# Editing a minibinder against a Rhizobium ArsR-family regulator

Our target was a probable ArsR-family transcriptional regulator from Rhizobium, possibly a single domain of it: MIENDFFRALADPTRRAIFEKLAAGSMNASALREGMEISQPAMSQHLAVLRRAKLVREERQGRFVNYEVDPDGLALIAQWLAKYRAYWPERIAALKVLLKDMDQ

We began with this 91-residue minibinder: ESLFDRIFEILKAIKRDPGSVSISDVNALSGDDDDEDDEDVSSAKAARKHAIRILQKILKILDAIDDEDDEAAAAAKGFALLMIESWARSQ

Predicted structure:
């Protein structure tokens, strides 16, 4: 099920960091590794796990391969999160306080 | 192009280059005619304050969106909130 694949794929802190980088914009594996202390084979395995969970997808442009967040996987995760939408007002209020405190 | 698509583009831009997002672009999303001027973003500190201002406006917009009986809106709101929190934690 999507929930099982999603949690398993993102249980690893490195894979959460990779996913977060790709949420900010598509990039290739070399760019993803910048600032991370992981080997190219390890990155390749992380990306394979994320791809199998439908969290990222490849975009091939000629001989270059970029990775990006997969909209289909995001839609499924979003629907799962929407079950908890009763908590969004409290989350918004907490973030308003956080941003106000940061505006020091 | 949906309201959430525009919100997500702004949130992505804030993470990469806060100076690329103007206050007026965000005001246009809500119909807000506030005359606030854009911040000078020539320094890291000024860019951070500009980002905070933009995100505060995005939170007001998200708070106003009715997601009752709208699973897609509830999900999109949740993702936007996660992106905002991710930005804040990276500071």

Every structure and binding effect you will meet here is a model's prediction, and none is an experimental result.

First, the site. The binder's helices 3 and 4 lay along the target's C-terminal stretch, against W88, I92, L95, L98, L99 and M102. Around that greasy surface, binder K49, D63 and E85 formed salt bridges with target D103, K96 and R91, respectively. A script chose the edits, and each design was compared with the parent sequence, the best one up to that point.

## Design 1: A75K, K77P and Q91M

Together, these edits were predicted to diminish binding. In helix 4, A75 had rested against target A78 and K77 against target W88, while the terminal Q91 met target M102. The variant could not be placed reliably. Proline may have disrupted the helix, but we cannot separate its effect from the others.

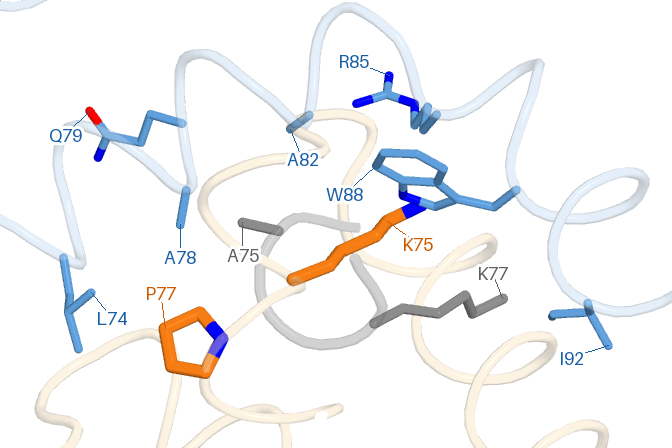
A75K and K77P laid onto the parent's pose near target A78 and W88, with old side chains gray, new ones orange and target residues blue. Throughout, dashed lines are the polar contacts of just the one model drawn; the text counts only contacts that most of the models share.

## Design 2: K15M

This edit was predicted to leave binding about the same. In helix 1, lysine had grazed target E20, and methionine merely brushed target A24. Contacts from binder L81 to target R91 and binder W87 to target M102 dropped away at no evident cost. We stayed with the starting sequence.

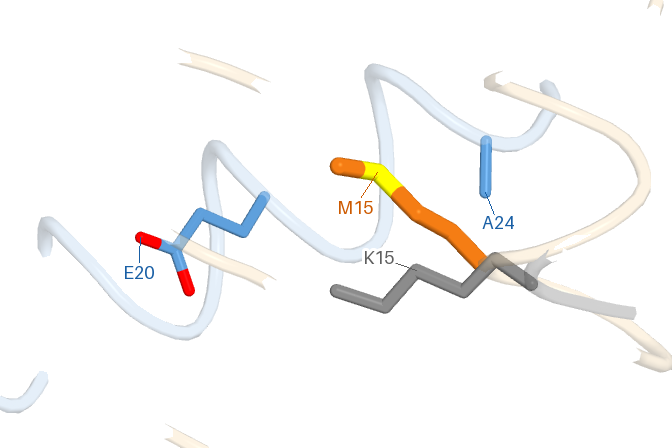
K15M with target E20 and A24.

## Design 3: L82Y

Predicted binding was essentially unchanged by L82Y. This helix 4 leucine had only skimmed target L81, and tyrosine found no lasting partner. The larger ring apparently had nothing to grip in this pose, and it was not kept.

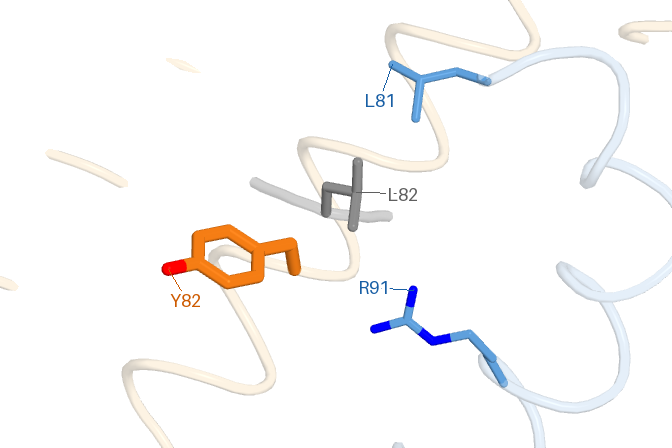
L82Y with target L81 and R91.

## Design 4: L62Y, G78D and E85I

This trio was predicted to diminish binding greatly. L62 in helix 3 and G78 in helix 4 had lightly touched target I92 and W88, respectively. Binder E85 had paired with target R91 and leaned on L95. No dependable complex emerged. Losing that salt bridge could have hurt, as could crowding from the larger residues at 62 and 78.

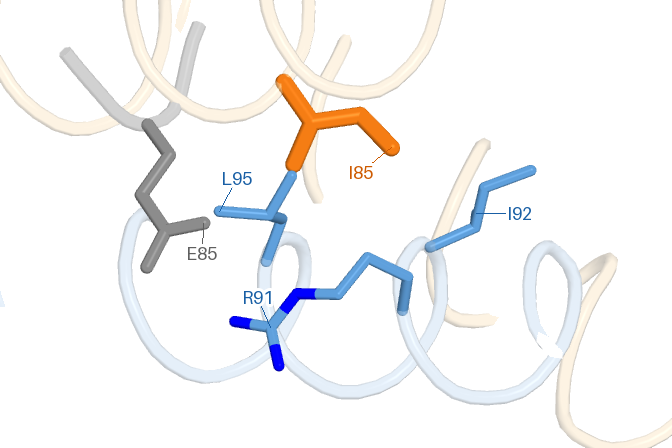
E85I laid onto the parent's pose, with target R91, I92 and L95.

## Design 5: K15R, L81S and E85K

These edits were predicted to diminish binding sharply, leaving the pose uncertain. Binder K15 had been peripheral, but binder L81 had nestled among target W88, R91, I92 and L95. Serine would leave that space poorly filled, and lysine at 85 would face target R91 with a like charge. Either could have contributed.

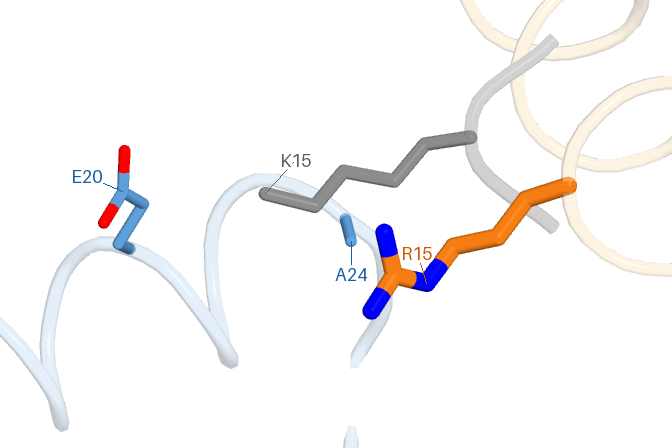
K15R laid onto the parent's pose, with target E20 and A24.

## Design 6: L82P

On its own, L82P was predicted to diminish binding severely, and no reliable pose remained. Remember that this leucine hardly met the target and that tyrosine was tolerated here. The likely trouble was the backbone: proline lacks the amide hydrogen needed to continue helix 4's hydrogen bonding.

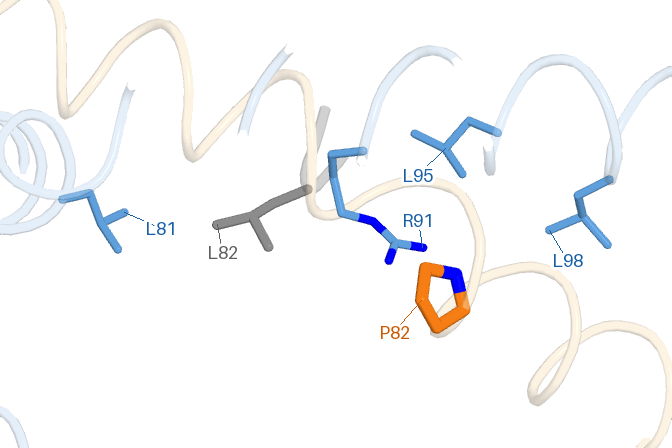
L82P laid onto the parent's pose, with target L81, R91, L95 and L98.

## Design 7: E71D

Shortening this acid by one carbon was predicted to boost binding. Near the start of helix 4, glutamate had only brushed target A82 and R85. Aspartate settled against A82 and formed a salt bridge with R85. Binder D67 and D70 also gained backbone hydrogen bonds with that arginine, although binder L81 lost touch with target R91. The shorter side chain probably placed its charge better. This became the parent sequence.

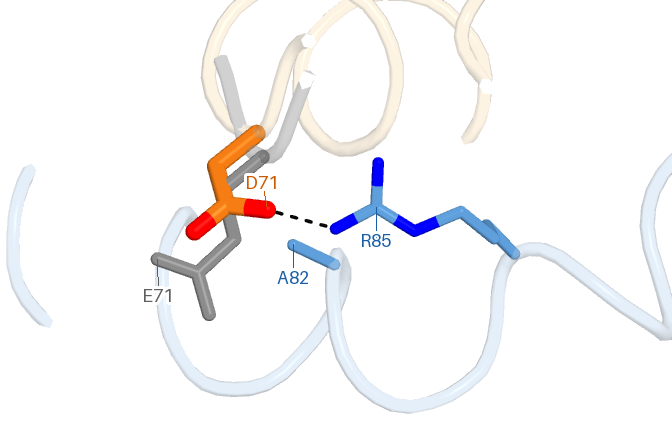
E71D with target A82 and R85.

## Design 8: L81H

Histidine here was predicted to diminish binding. The helix 4 leucine had contacted target W88, I92 and L95. Histidine kept W88 and I92 and hydrogen-bonded to target Y84, but gave up L95. The pose shifted, making some new contacts while binder D63 left target I92 and binder D71 left target A82. A polar ring seemed a poorer fit for this hydrophobic patch, so leucine stayed.

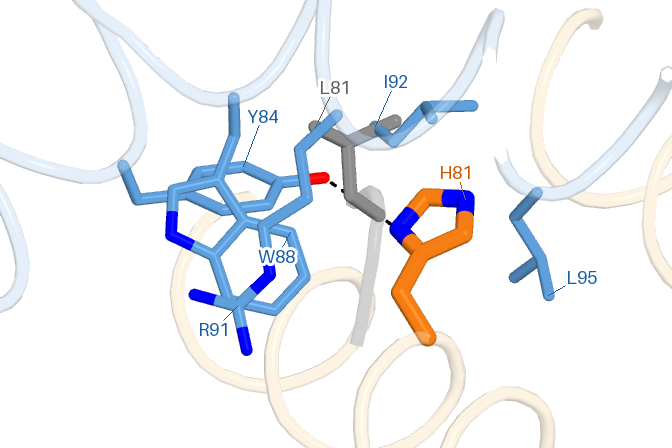
L81H with target Y84, W88, I92 and L95.

## Design 9: K12D, F79I and L82Y

This combination was predicted to boost binding greatly. In helix 1, K12 had lain against target A23 and A24, whereas D12 met target P13 and formed a salt bridge with target R16. In helix 4, F79 had touched target F19 and L81, whereas I79 met target F6, F7 and L10. Y82 reached target F7, R8 and A11, where leucine had lacked a partner.

Binder F8 also gained target R16, and binder A75 traded target A78 for F6, while contacts with target A82 were lost. The binder now held the target's N-terminal helix too. Since L82Y alone had been neutral, the tyrosine's new contacts probably depended on the other changes. All three edits entered the parent sequence.

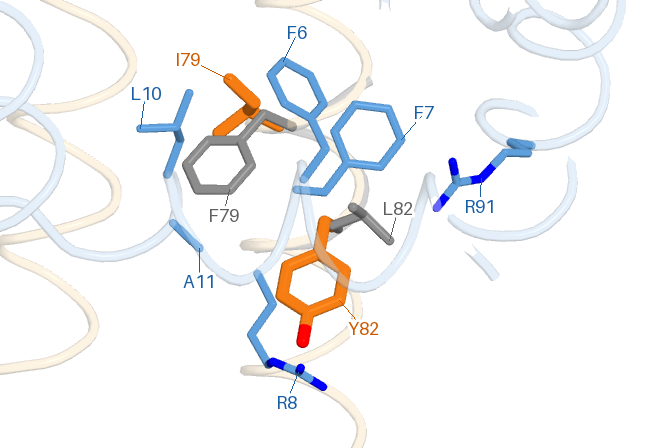
F79I and L82Y, with the old binder laid onto the new pose beside target F6, F7, R8, L10 and A11.

## Design 10: S2L

S2L was predicted to diminish binding. Neither serine nor leucine in this N-terminal loop made a persistent contact with the target, so the interface offers no explanation. We kept serine.

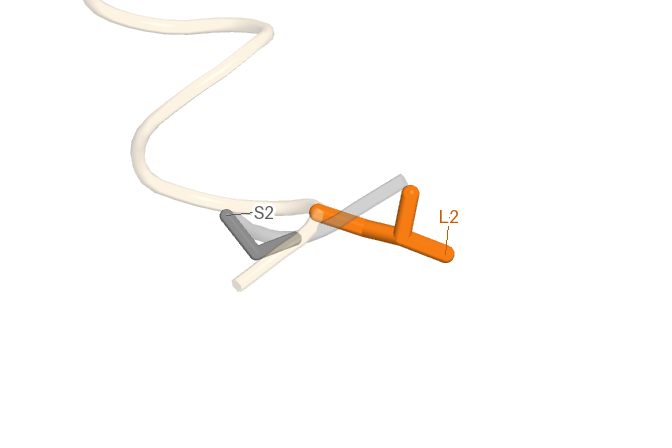
S2L, with no target residue near enough to draw.

## Design 11: A74D, I79W and L81E

These helix 4 edits were predicted to diminish binding heavily, and the variant had no trustworthy placement. Binder A74 had sat against target R85, with a backbone hydrogen bond to W88. I79 had met target F6, F7 and L10, and binder L81 had met target I92 and L95. New charges and a bulky ring plausibly suited these close contacts poorly, though no edit can be singled out.

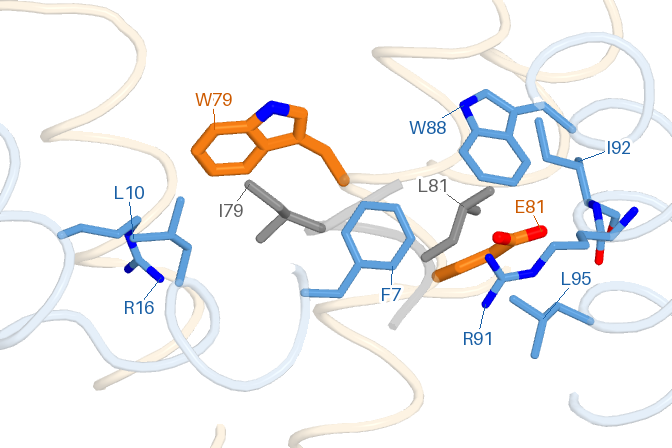
I79W and L81E laid onto the parent's pose, with target F7, L10, I92 and L95.

## Design 12: D12Q, I79F and Y82L

A steep fall in binding was predicted for this set. Glutamine lost the aspartate's hold on target P13 and R16. F79 touched target L81 instead of F6, F7 and L10, and L82 lost the tyrosine's partners, target F7, R8 and A11. Renewed contacts around target A82 and R85 did not compensate, suggesting that the N-terminal patch was worth more.

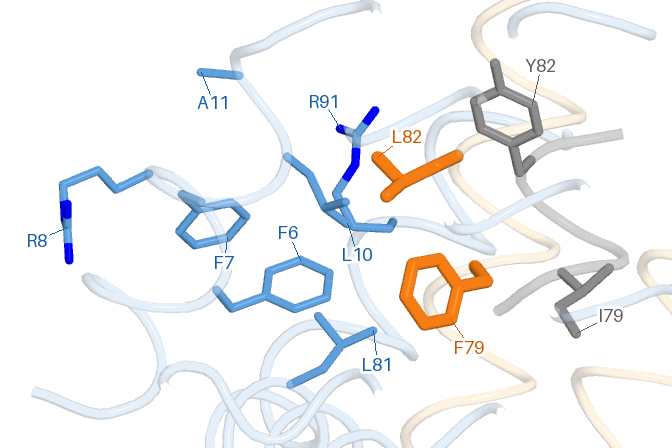
I79F and Y82L with target F6, F7, R8, L10, A11 and L81.

## Design 13: D12E, L59I and D71A

Together these were predicted to diminish binding markedly, with no credible pose. Binder D12 and D71 had paired with target R16 and R85, and L59 in helix 3 had lain against target L95, K96 and L99. The edits lengthened one acid, removed another and moved a hydrophobic branch toward the backbone. Any of them might have spoiled the fit.

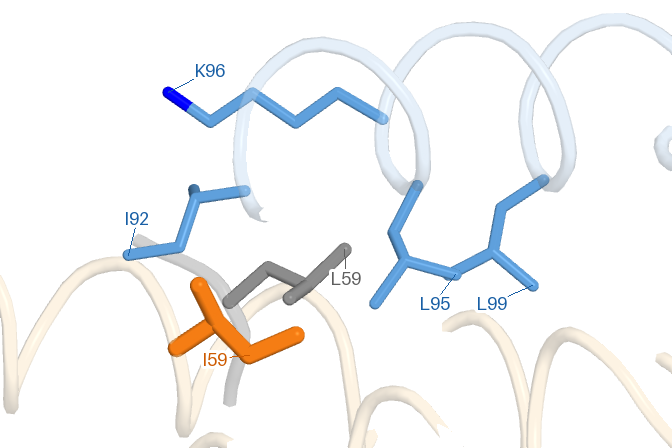
L59I laid onto the parent's pose, with target I92, L95, K96 and L99.

## Design 14: E68K

Reversing this charge made little difference to predicted binding. Glutamate and lysine alike only grazed target R85 from the loop before helix 4, probably too loosely for the charge to matter. The parent sequence stood.

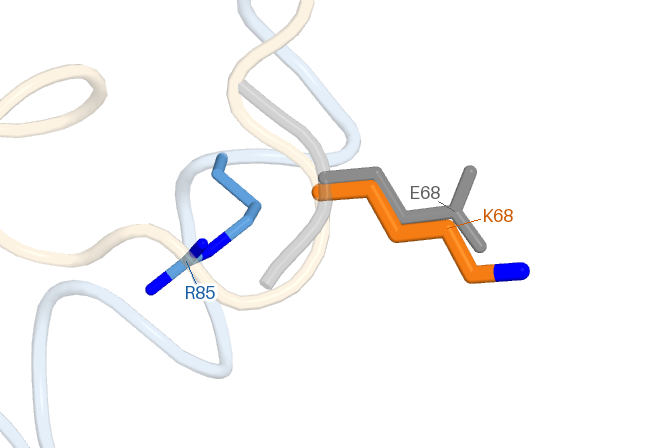
E68K with target R85.

## Design 15: D12A

This single edit was predicted to diminish binding greatly. Aspartate had touched target P13 and paired with target R16, while alanine held neither. Here we finally saw position 12 in isolation, and the result pointed to that salt bridge as an anchor for helix 1.

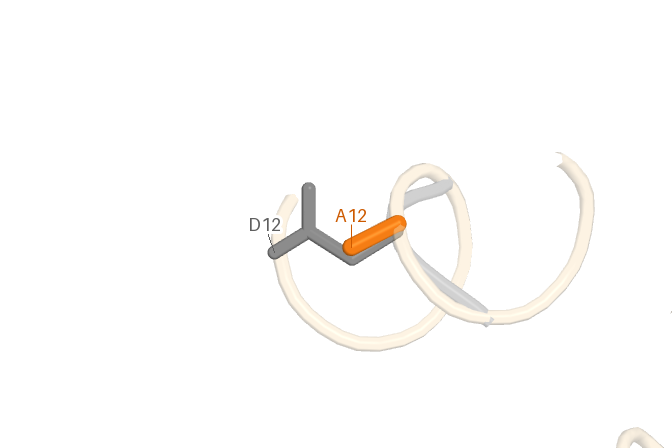
D12A, with the old binder laid onto the new pose and no target residue near enough to draw.

## Design 16: F8V

Valine was predicted to diminish binding substantially. Both residues contacted target R16 from helix 1, so a change of partner cannot account for it. Perhaps the aromatic face covered the arginine better, or supported the binder's own fold.

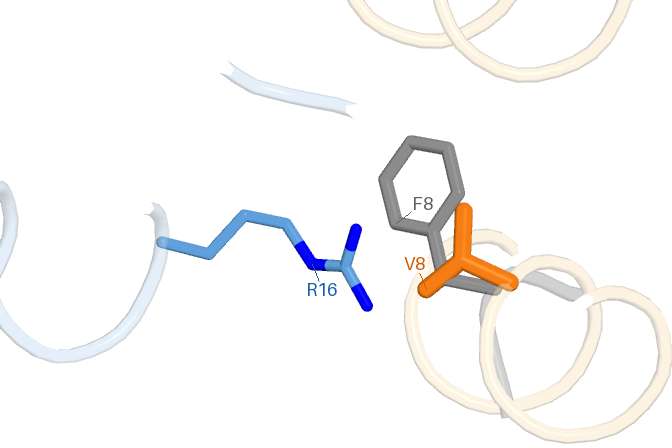
F8V with target R16.

## Design 17: A75P

A75P was predicted to diminish binding strongly. Proline retained alanine's contact with target F6 and added target L81, but neighbouring binder A74 lost target R85. As at position 82, proline may have distorted helix 4.

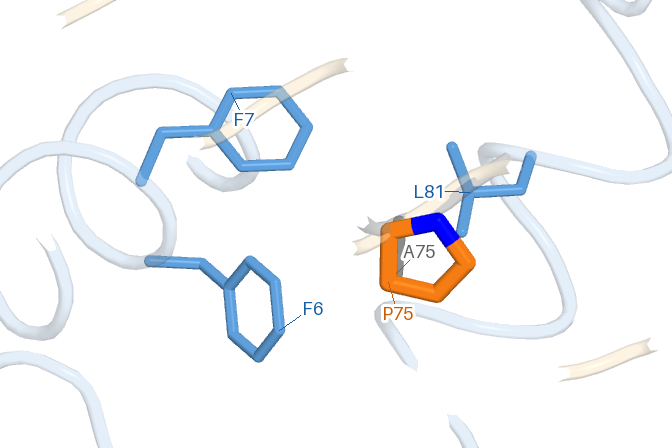
A75P with target F6, F7 and L81.

## What this target wants

The best was design 9, which carried K12D, E71D, F79I and L82Y. It had a confidently modelled interface and far better predicted binding than the start.

Its sequence was: ESLFDRIFEILDAIKRDPGSVSISDVNALSGDDDDEDDEDVSSAKAARKHAIRILQKILKILDAIDDEDDDAAAAAKGIALYMIESWARSQ

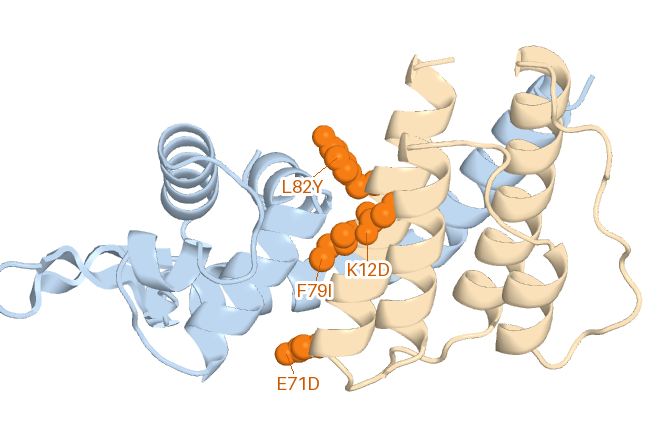
The final complex, with the target pale blue, the binder pale orange and side chains that differ from the start as orange spheres.

The predictions favored a binder that held both ends of the target. At the C-terminal end, hydrophobic binder residues I52, L55, L59, L81 and A88 covered target I92, L95, L98, L99 and M102, with binder A74 and K77 against W88. At the N-terminal end, small A75, aliphatic I79 and aromatic Y82 fitted against target F6, F7, L10 and A11, although the last two binder residues were only shown to help in combination.

Around those patches, the predictions favored aspartate at binder position 12 for target R16, phenylalanine at 8 beside the same arginine, and aspartate at 71 for target R85. The salt bridges from binder K49, D63 and E85 remained, but none was tested alone.

The predictions argued against proline within helix 4, polar side chains at binder position 81, and trimming binder F8 or D12. Above all, they favored keeping the hydrophobic contacts intact and placing short acids where they could reach the target's arginines.